# Reading an antibody interface on a DUF2442 protein

The target, a bacterial DUF2442 domain-containing protein: MATDIWFDQDKLYVNLSDGREIGIPLEWFPRLKNATPEQKSKWKLIGKGIGIHWSEIDEDIAVECLIQPEAFPILL

The starting antibody Fv: VH: QVQLVQSGAEVKKPGASVKVSCKASGYNVLYKFIHWVRQAPGQGLEWMGYINILFDSAKYNEKFKGKATMTSDTSASTAYMELSSLRSDDTAVYYCARLVPHSPRSHYWGQGTTVTVSS VL: DIVMTQSPSTLSASVGDRVTITCKASQSVGDELAWYQQKPGKAPKLLISDASTLQSGVPSRFSGSGSGTEFTLTISSLQPDDFATYFCQQYDDDLLTFGQGTKLEIK

Folding the sequences together gives this model.
Amino acid sequence: MATDIWFDQDKLYVNLSDGREIGIPLEWFPRLKNATPEQKSKWKLIGKGIGIHWSEIDEDIAVECLIQPEAFPILL
Amino acid sequence: QVQLVQSGAEVKKPGASVKVSCKASGYNVLYKFIHWVRQAPGQGLEWMGYINILFDSAKYNEKFKGKATMTSDTSASTAYMELSSLRSDDTAVYYCARLVPHSPRSHYWGQGTTVTVSS
Amino acid sequence: DIVMTQSPSTLSASVGDRVTITCKASQSVGDELAWYQQKPGKAPKLLISDASTLQSGVPSRFSGSGSGTEFTLTISSLQPDDFATYFCQQYDDDLLTFGQGTKLEIK
């Protein structure tokens, strides 16, 4: 489950409840990549951290998808 | 916007099974949760669980474990819900839905699929 | 599981009446509560999210209030289109639960 998120220029970072910190390329999520810092900061957790939602850009992501990177190449 | 289109109505005999489909379309739909909700005639809404289409991974309401099986087909952007060993009290409308807690733009319901189990 | 209990189960009212429907949660859900309207043969329609946030296209006569364990939906002046069933739903955890529904009938 996610507990906190933040960004740098190239990545989304997620803290997990098991103590892991994961970094995800913003290239995977065009709406996040093209969002302003203010838009990216406006997020809320779904279901105590199974998902993340950004209201101003209408983006939501199941956290399980971020943990298992093999799944992303299938979407191409 | 995400759109959810469900398969058509089904009439089944007791002991049969049924598989309802929910085709999802829209931006990044495969990263999102699809919920299943049932409503028996004249009754309230019951949450059955959710699935993520990308992983074909599901969380069930304990009440429906053994009755319902949620699966997906990632290439078809489709979630499925199969009900086994149908009984007359499985007669209901079954909805797939996007239930995002903080966004009015992310609450979408499929049109519903009526499953009738008759003697 | 968080149990959601609505009251009343059935409410009879006339056009122009002010009506109030309540929803109690078995534990605090903060403000993570939605209200839905459902008419026969149709999918539920979201009216209120986050306890009090009115959804786009929903008439201003609808309002929501409350936090924690007690919530209300109020219709300030009942219209013919408002006779329907209303459900509350919590989304504080990933095990979603609905109230049993309140049927609003014409008197």

The site ran across target strands carrying hydrophobic Ile46, Ile50 and Ala62 alongside charged Lys44, Asp58, Glu59 and Asp60. It continued onto helical Glu64, Cys65 and Ala71 and the loop residues Phe29 and Phe72.

Binder residues are marked HC (heavy chain) or LC (light chain), unmarked residues belong to the target, and numbering is sequential along each chain. Every structure and binding outcome here was computed, not measured.

## In and around the HC loops

The first mutant combined HC p.Lys32Arg and HC p.Ser103Gln and, compared with the start, was predicted to reduce affinity. Both mutations enlarged a side chain without changing its charge. Neither this mutant nor the start could be placed reliably on the target, so the cause remained unclear.

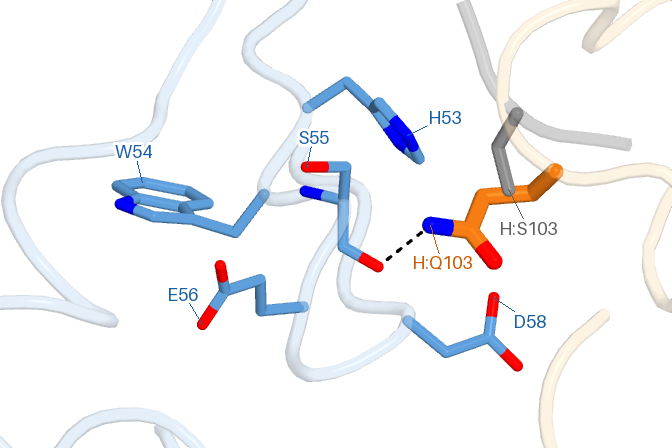
HC p.Ser103Gln, with the old side chain in gray, the new one in orange, and target residues including His53, Ser55 and Asp58 in blue. The close-ups each come from a single predicted structure, whose polar contacts are dashed; the text goes by what most predictions agree on, which may be fewer bonds.

Once HC p.Leu30Asn was introduced, the modelled interaction stayed about the same. This CDR-H1 position went from hydrophobic to polar, the binding pose was still uncertain, and the start remained the current lead.

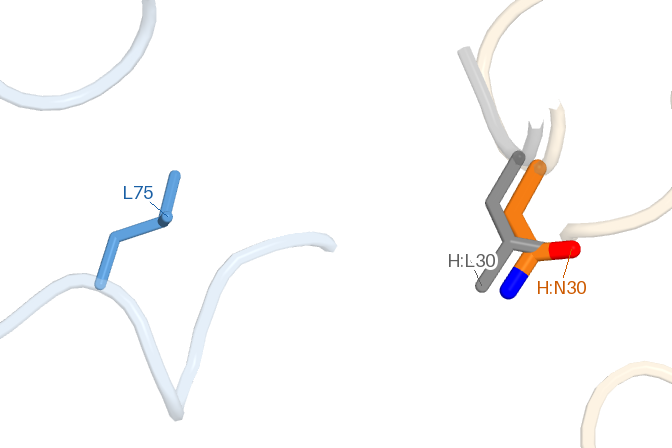
HC p.Leu30Asn beside target Leu75.

The binder was next modified through HC p.Phe55His and HC p.Arg105His, and its predicted affinity held steady. HC His55, in CDR-H2, lay against Glu64, Cys65 and Gln68 and hydrogen-bonded to Glu64 and Gln68, while HC His105 found no consistent partner. Those contacts brought no clear advantage, and neither mutation was kept.

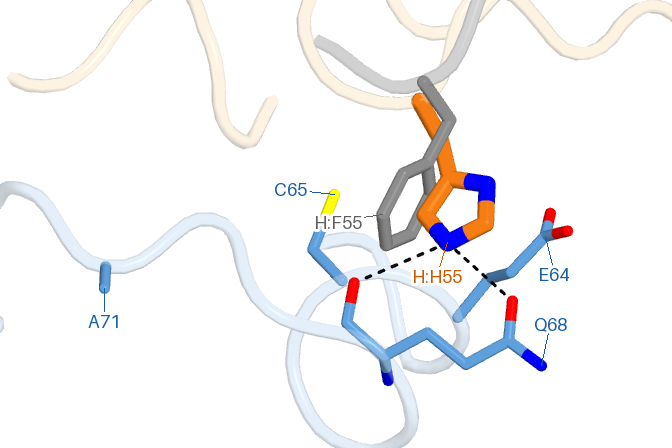
HC p.Phe55His with target Glu64, Cys65, Gln68 and Ala71.

HC p.Phe33His, compared with the current lead, was predicted to lower affinity. A smaller, more polar ring may have cost CDR-H1 useful hydrophobic surface, although there was no dependable pose to confirm it.

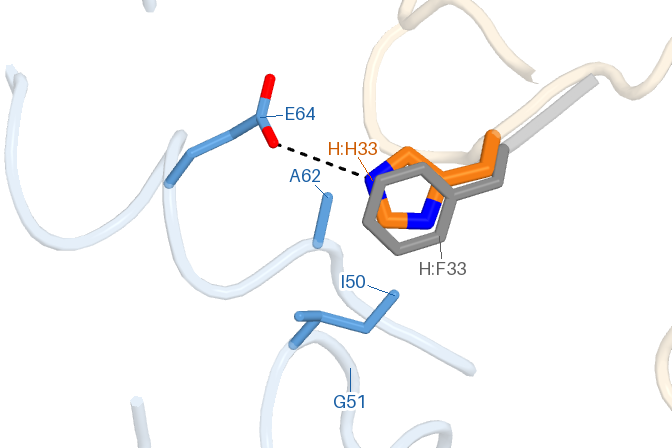
HC p.Phe33His with target Ile50, Gly51, Ala62 and Glu64.

Once HC p.Tyr50Asp was in place, the computed interaction weakened. An aromatic ring in CDR-H2 had become a short, charged side chain, which is generally costly to bury. With the pose unresolved, that explanation stayed tentative.

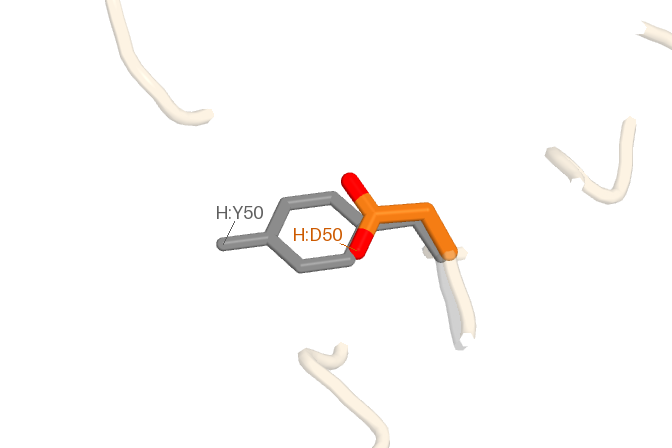
HC p.Tyr50Asp, with the old binder laid onto the new pose and no target residue close enough to draw.

## Around Cys65 and the Ile46–Ile50 patch

The next mutant carried HC p.Phe55Ile and LC p.Asp94Glu, and its predicted affinity rose sharply. The binder now had a well-defined pose, with HC Ile55 against Glu64, Cys65 and Gln68, and LC Glu94, in CDR-L3, against Ile50. A compact branched side chain may have suited the surface around Cys65, and the longer glutamate may have reached Ile50 more easily. Their contributions could not be separated, and both entered the current lead.

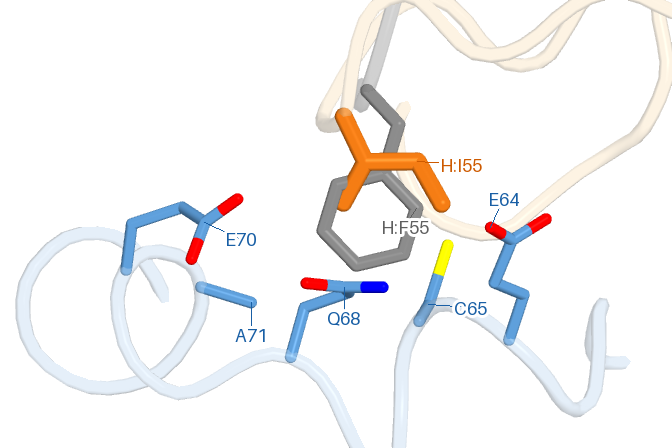
HC p.Phe55Ile with target residues including Glu64, Cys65 and Gln68.

HC p.Val100Tyr with LC p.Asp50Trp, set against this new lead, was predicted to reduce affinity. In CDR-H3, HC Val100 had rested on His53, whereas the tyrosine met Ile46 and Ile50. LC Trp50 still touched Lys44 but could not form the aspartate's salt bridge. Either the added bulk or the lost charge pairing could have been responsible.

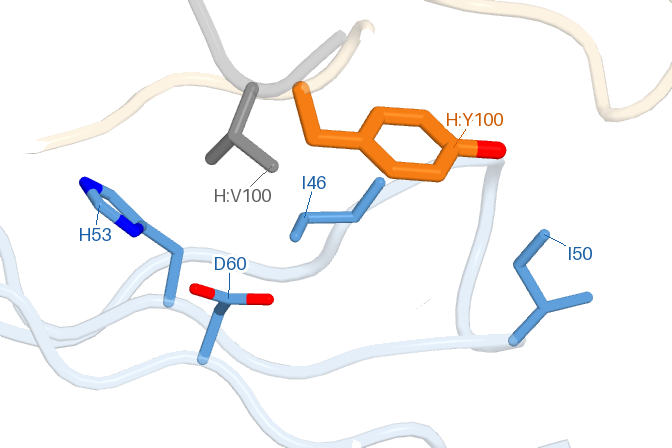
HC p.Val100Tyr with target Ile46, Ile50, His53 and Asp60.

Once HC p.Tyr31Trp and LC p.Tyr91Trp were introduced, the modelled interaction strengthened. HC Trp31 kept the tyrosine's contacts with Phe29 and Cys65 and its backbone hydrogen bond with Ala62, while also reaching Trp28, Leu66, Ala71 and Ile74. LC Tyr91 had only grazed Gly47, but LC Trp91 covered Ile46 and Ile50. Meanwhile, the salt bridge to Lys44 passed from LC Asp50 to LC Asp31.

Both larger rings plausibly buried more hydrophobic surface, and the pair was carried forward in the current lead.

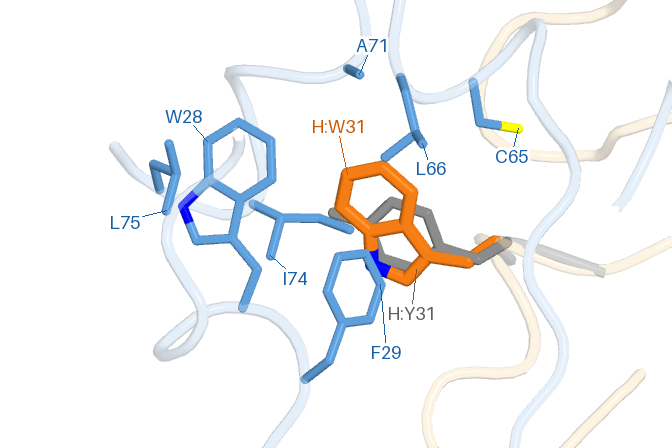
HC p.Tyr31Trp among target residues including Trp28, Phe29, Cys65 and Ile74.

## CDR-H1 and CDR-H2, from strand to helix

The binder was then altered through HC p.Phe33Pro, and its predicted affinity fell steeply. HC Phe33 had sat against Ile50, Gly51 and Ala62, where the small glycine and alanine presumably left room for a ring. With proline, no reliable pose remained. Losing the ring and constraining the backbone could both have contributed.

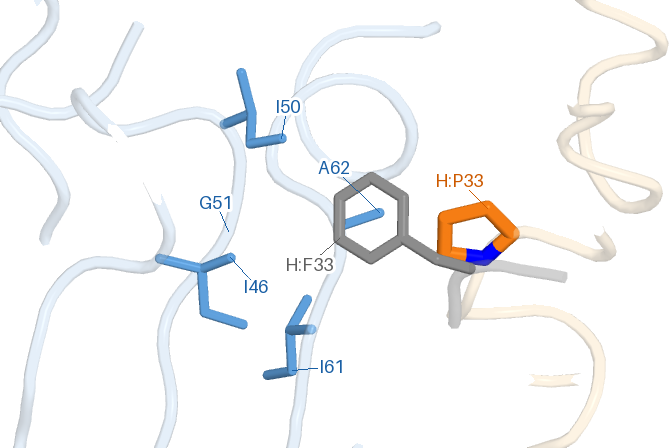
HC p.Phe33Pro with target residues including Ile50, Gly51 and Ala62.

HC p.Leu54Lys, compared with the current lead, was predicted to preserve affinity. The leucine had touched Cys65, Ala71 and Ile74. The lysine kept only Ala71 but added a hydrogen bond to its backbone, and Ala71 now met HC Ile55 in place of HC Trp31. Gains and losses apparently balanced, and the lead kept its leucine.

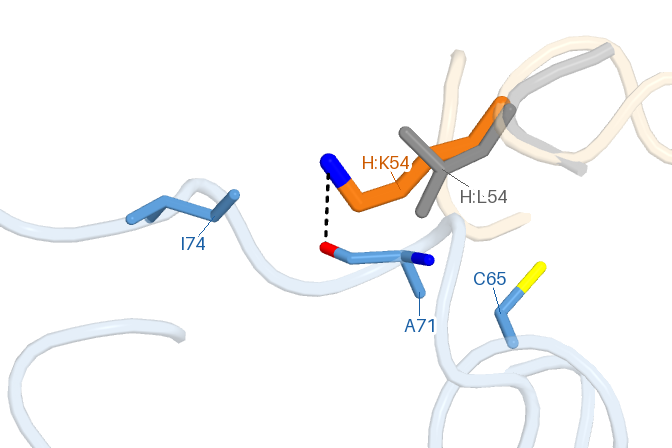
HC p.Leu54Lys with target Cys65, Ala71 and Ile74.

Once HC p.Phe33Tyr was introduced, the computed interaction weakened greatly. Adding just a hydroxyl to the ring that had contacted Ile50, Gly51 and Ala62 left the binder without a convincing pose. Together with the histidine and proline mutants, this suggested a snug, nonpolar spot closely matched to phenylalanine.

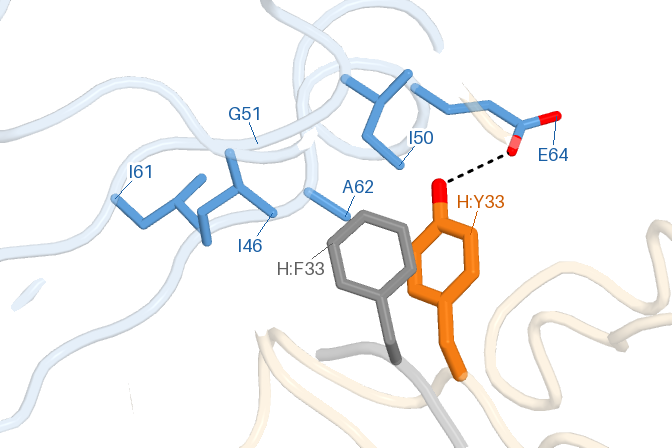
HC p.Phe33Tyr with target residues including Ile50, Gly51, Ala62 and Glu64.

Another mutant differed only through HC p.Ile55Leu, and its predicted affinity fell. Leucine touched Glu64, Cys65 and Gln68, just as isoleucine had. Elsewhere, HC Trp31 exchanged Trp28 and Leu66 for Ile61, and HC Asn28 lost a hydrogen bond to the backbone of Trp28. HC His102 and HC Arg105 gained hydrogen bonds to the backbones of Leu45 and Ser55, respectively. Moving the side chain's branch point may have subtly changed how the binder sat.

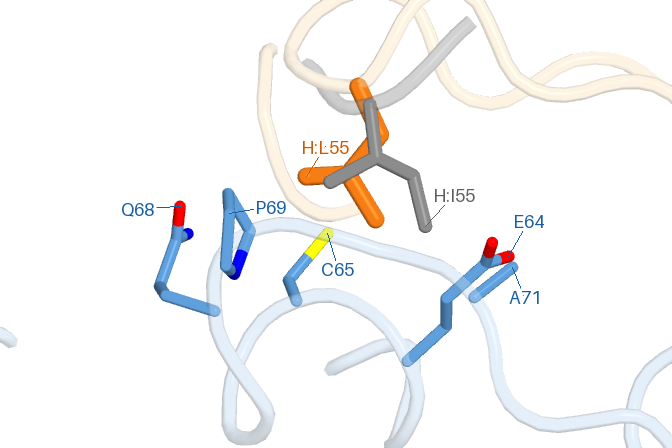
HC p.Ile55Leu with target residues including Glu64, Cys65 and Gln68.

HC p.Ile55Thr with LC p.Trp91Arg, relative to the current lead, was predicted to reduce affinity severely. The smaller threonine no longer reached Gln68, and the arginine left Ile46 and Ile50 to merely brush Gly47. HC Tyr27 also lost contacts with Pro30 and Glu59 and a hydrogen bond to the Arg31 backbone, although HC Trp31 gained Ile61. With losses spread so widely, neither mutation could take the blame alone.

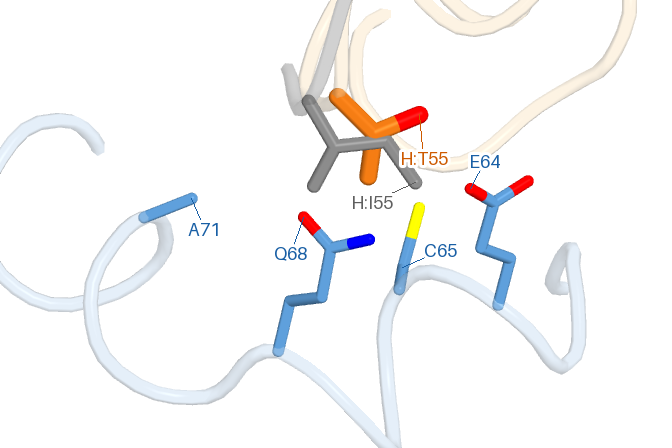
HC p.Ile55Thr with target Glu64, Cys65, Gln68 and Ala71.

## Along the Asp58–Ala62 strand and its neighbours

Once HC p.Asn52Ile was introduced, the modelled interaction strengthened. This CDR-H2 position moved its contact from Cys65 to Ala62, where a nonpolar side chain plausibly suited the alanine's methyl group. HC Trp31 gained contacts with Ile61 and Phe72 and a hydrogen bond to Glu59, while HC Tyr27 lost its Pro30 contact and its hydrogen bonds to Glu59 and the Arg31 backbone. Some of the benefit may therefore have been indirect. This mutant became the current lead.

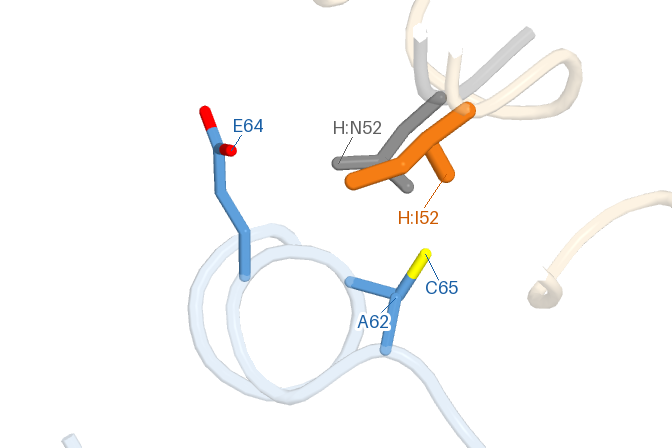
HC p.Asn52Ile with target Ala62, Glu64 and Cys65.

That lead was modified through HC p.Tyr27Pro and HC p.Ile55Phe, and its predicted affinity dropped sharply. HC Tyr27 had leaned on Arg31 and hydrogen-bonded to the Asp58 backbone, whereas proline scarcely reached Arg31. HC Phe55 retained the isoleucine's partners. The visible loss was in CDR-H1, but the leucine mutant had shown that unchanged partners at HC 55 did not guarantee an unchanged outcome.

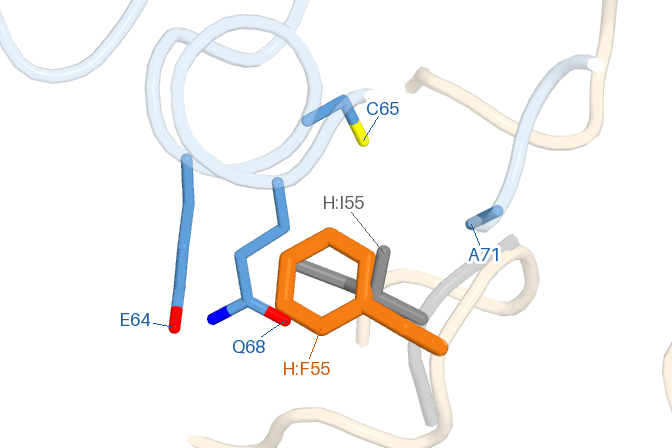
HC p.Ile55Phe with target Glu64, Cys65, Gln68 and Ala71.

HC p.His102Glu with LC p.Trp91Lys, compared with the current lead, was predicted to leave affinity about the same. HC His102 had contacted Lys44 and His53 and hydrogen-bonded to the Leu45 backbone, while the glutamate had no lasting partner. LC Lys91 gave up Ile46 and Ile50 and only skimmed Gly47.

CDR-H3 may have compensated, since HC Val100 moved from His53 to Ile46 and HC Pro101 picked up His53 and Asp60. The contacts did not fully explain this tolerance, and neither mutation was kept.

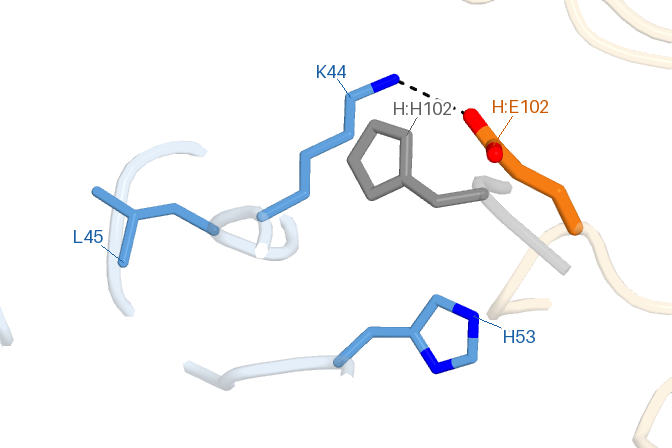
HC p.His102Glu with target Lys44, Leu45 and His53.

Once HC p.Ile52Trp and LC p.Glu94Leu were introduced, the computed interaction weakened drastically. HC Trp52 spread beyond Ala62 onto Ile46, Gly51, Asp60 and Ile61, and LC 94 shifted from Met1 and Ile50 to Ile46 and Gly47. HC Ser103 and LC Asp93 also gained contacts. However, HC Trp31 lost its hydrogen bonds to Glu59 and the Ala62 backbone, and HC Lys32 lost its bond to the Asp60 backbone. The bulky ring may have pried CDR-H1 off the strand, although it was never tested alone.

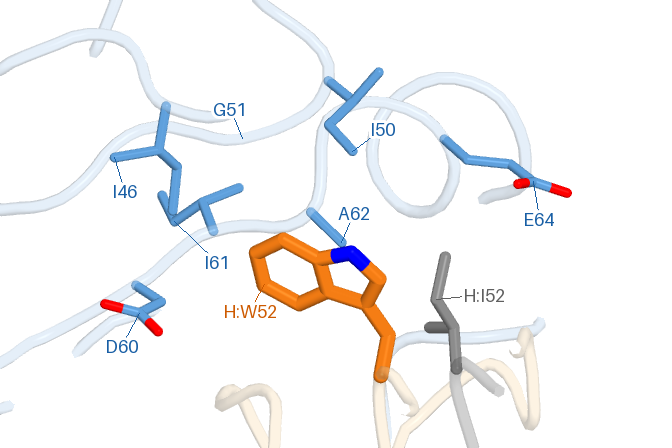
HC p.Ile52Trp with target residues including Ile46, Gly51, Asp60, Ile61 and Ala62.

## The interface as a whole

The best design of the series carried HC p.Tyr31Trp, HC p.Asn52Ile, HC p.Phe55Ile, LC p.Tyr91Trp and LC p.Asp94Glu. It had a confidently modelled interface and was predicted to bind far better than the start.

Its sequence: VH: QVQLVQSGAEVKKPGASVKVSCKASGYNVLWKFIHWVRQAPGQGLEWMGYIIILIDSAKYNEKFKGKATMTSDTSASTAYMELSSLRSDDTAVYYCARLVPHSPRSHYWGQGTTVTVSS VL: DIVMTQSPSTLSASVGDRVTITCKASQSVGDELAWYQQKPGKAPKLLISDASTLQSGVPSRFSGSGSGTEFTLTISSLQPDDFATYFCQQWDDELLTFGQGTKLEIK

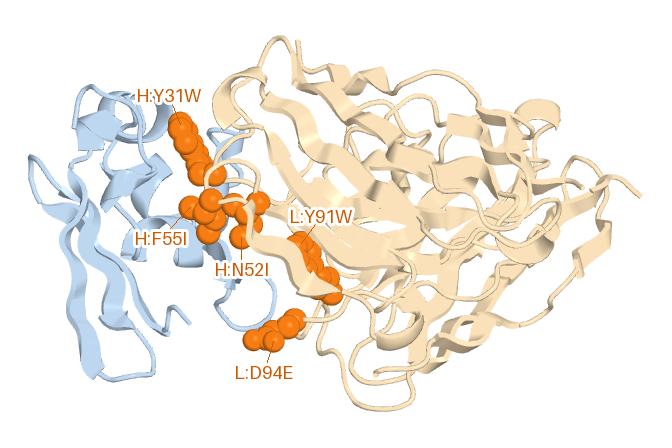
The final complex, with the target in pale blue, the binder in pale orange, and side chains that differ from the start as orange spheres.

The predictions favored a hydrophobic centre built from closely fitting side chains. That meant a large aromatic at HC 31 against Phe29, Ile61, Cys65 and Phe72, and phenylalanine at HC 33 over Ile50, Gly51 and Ala62. It also meant compact isoleucines at HC 52 and HC 55, facing Ala62 and the surface around Cys65.

Polar contacts accompanied this centre in the favored design. HC Trp31 and HC Lys32 hydrogen-bonded to the target's strand backbone, HC Lys32 paired with Glu59 and Asp60, and HC Arg98 also met Asp60. Acidic LC Asp50 and LC Asp92 answered Lys44 and Lys48. LC Trp91 and LC Glu94 both rested on Ile50, although neither one's contribution was isolated. Lysine was tolerated at HC 54, and also at LC 91 when paired with HC Glu102.

The predictions argued against histidine, tyrosine or proline at HC 33, aspartate at HC 50, and even leucine at HC 55. Paired mutants also cast doubt on proline at HC 27 and a bulky ring at HC 52. Overall, they favored added hydrophobic contact that left CDR-H1 hydrogen-bonded to the Glu59–Ala62 stretch of the target.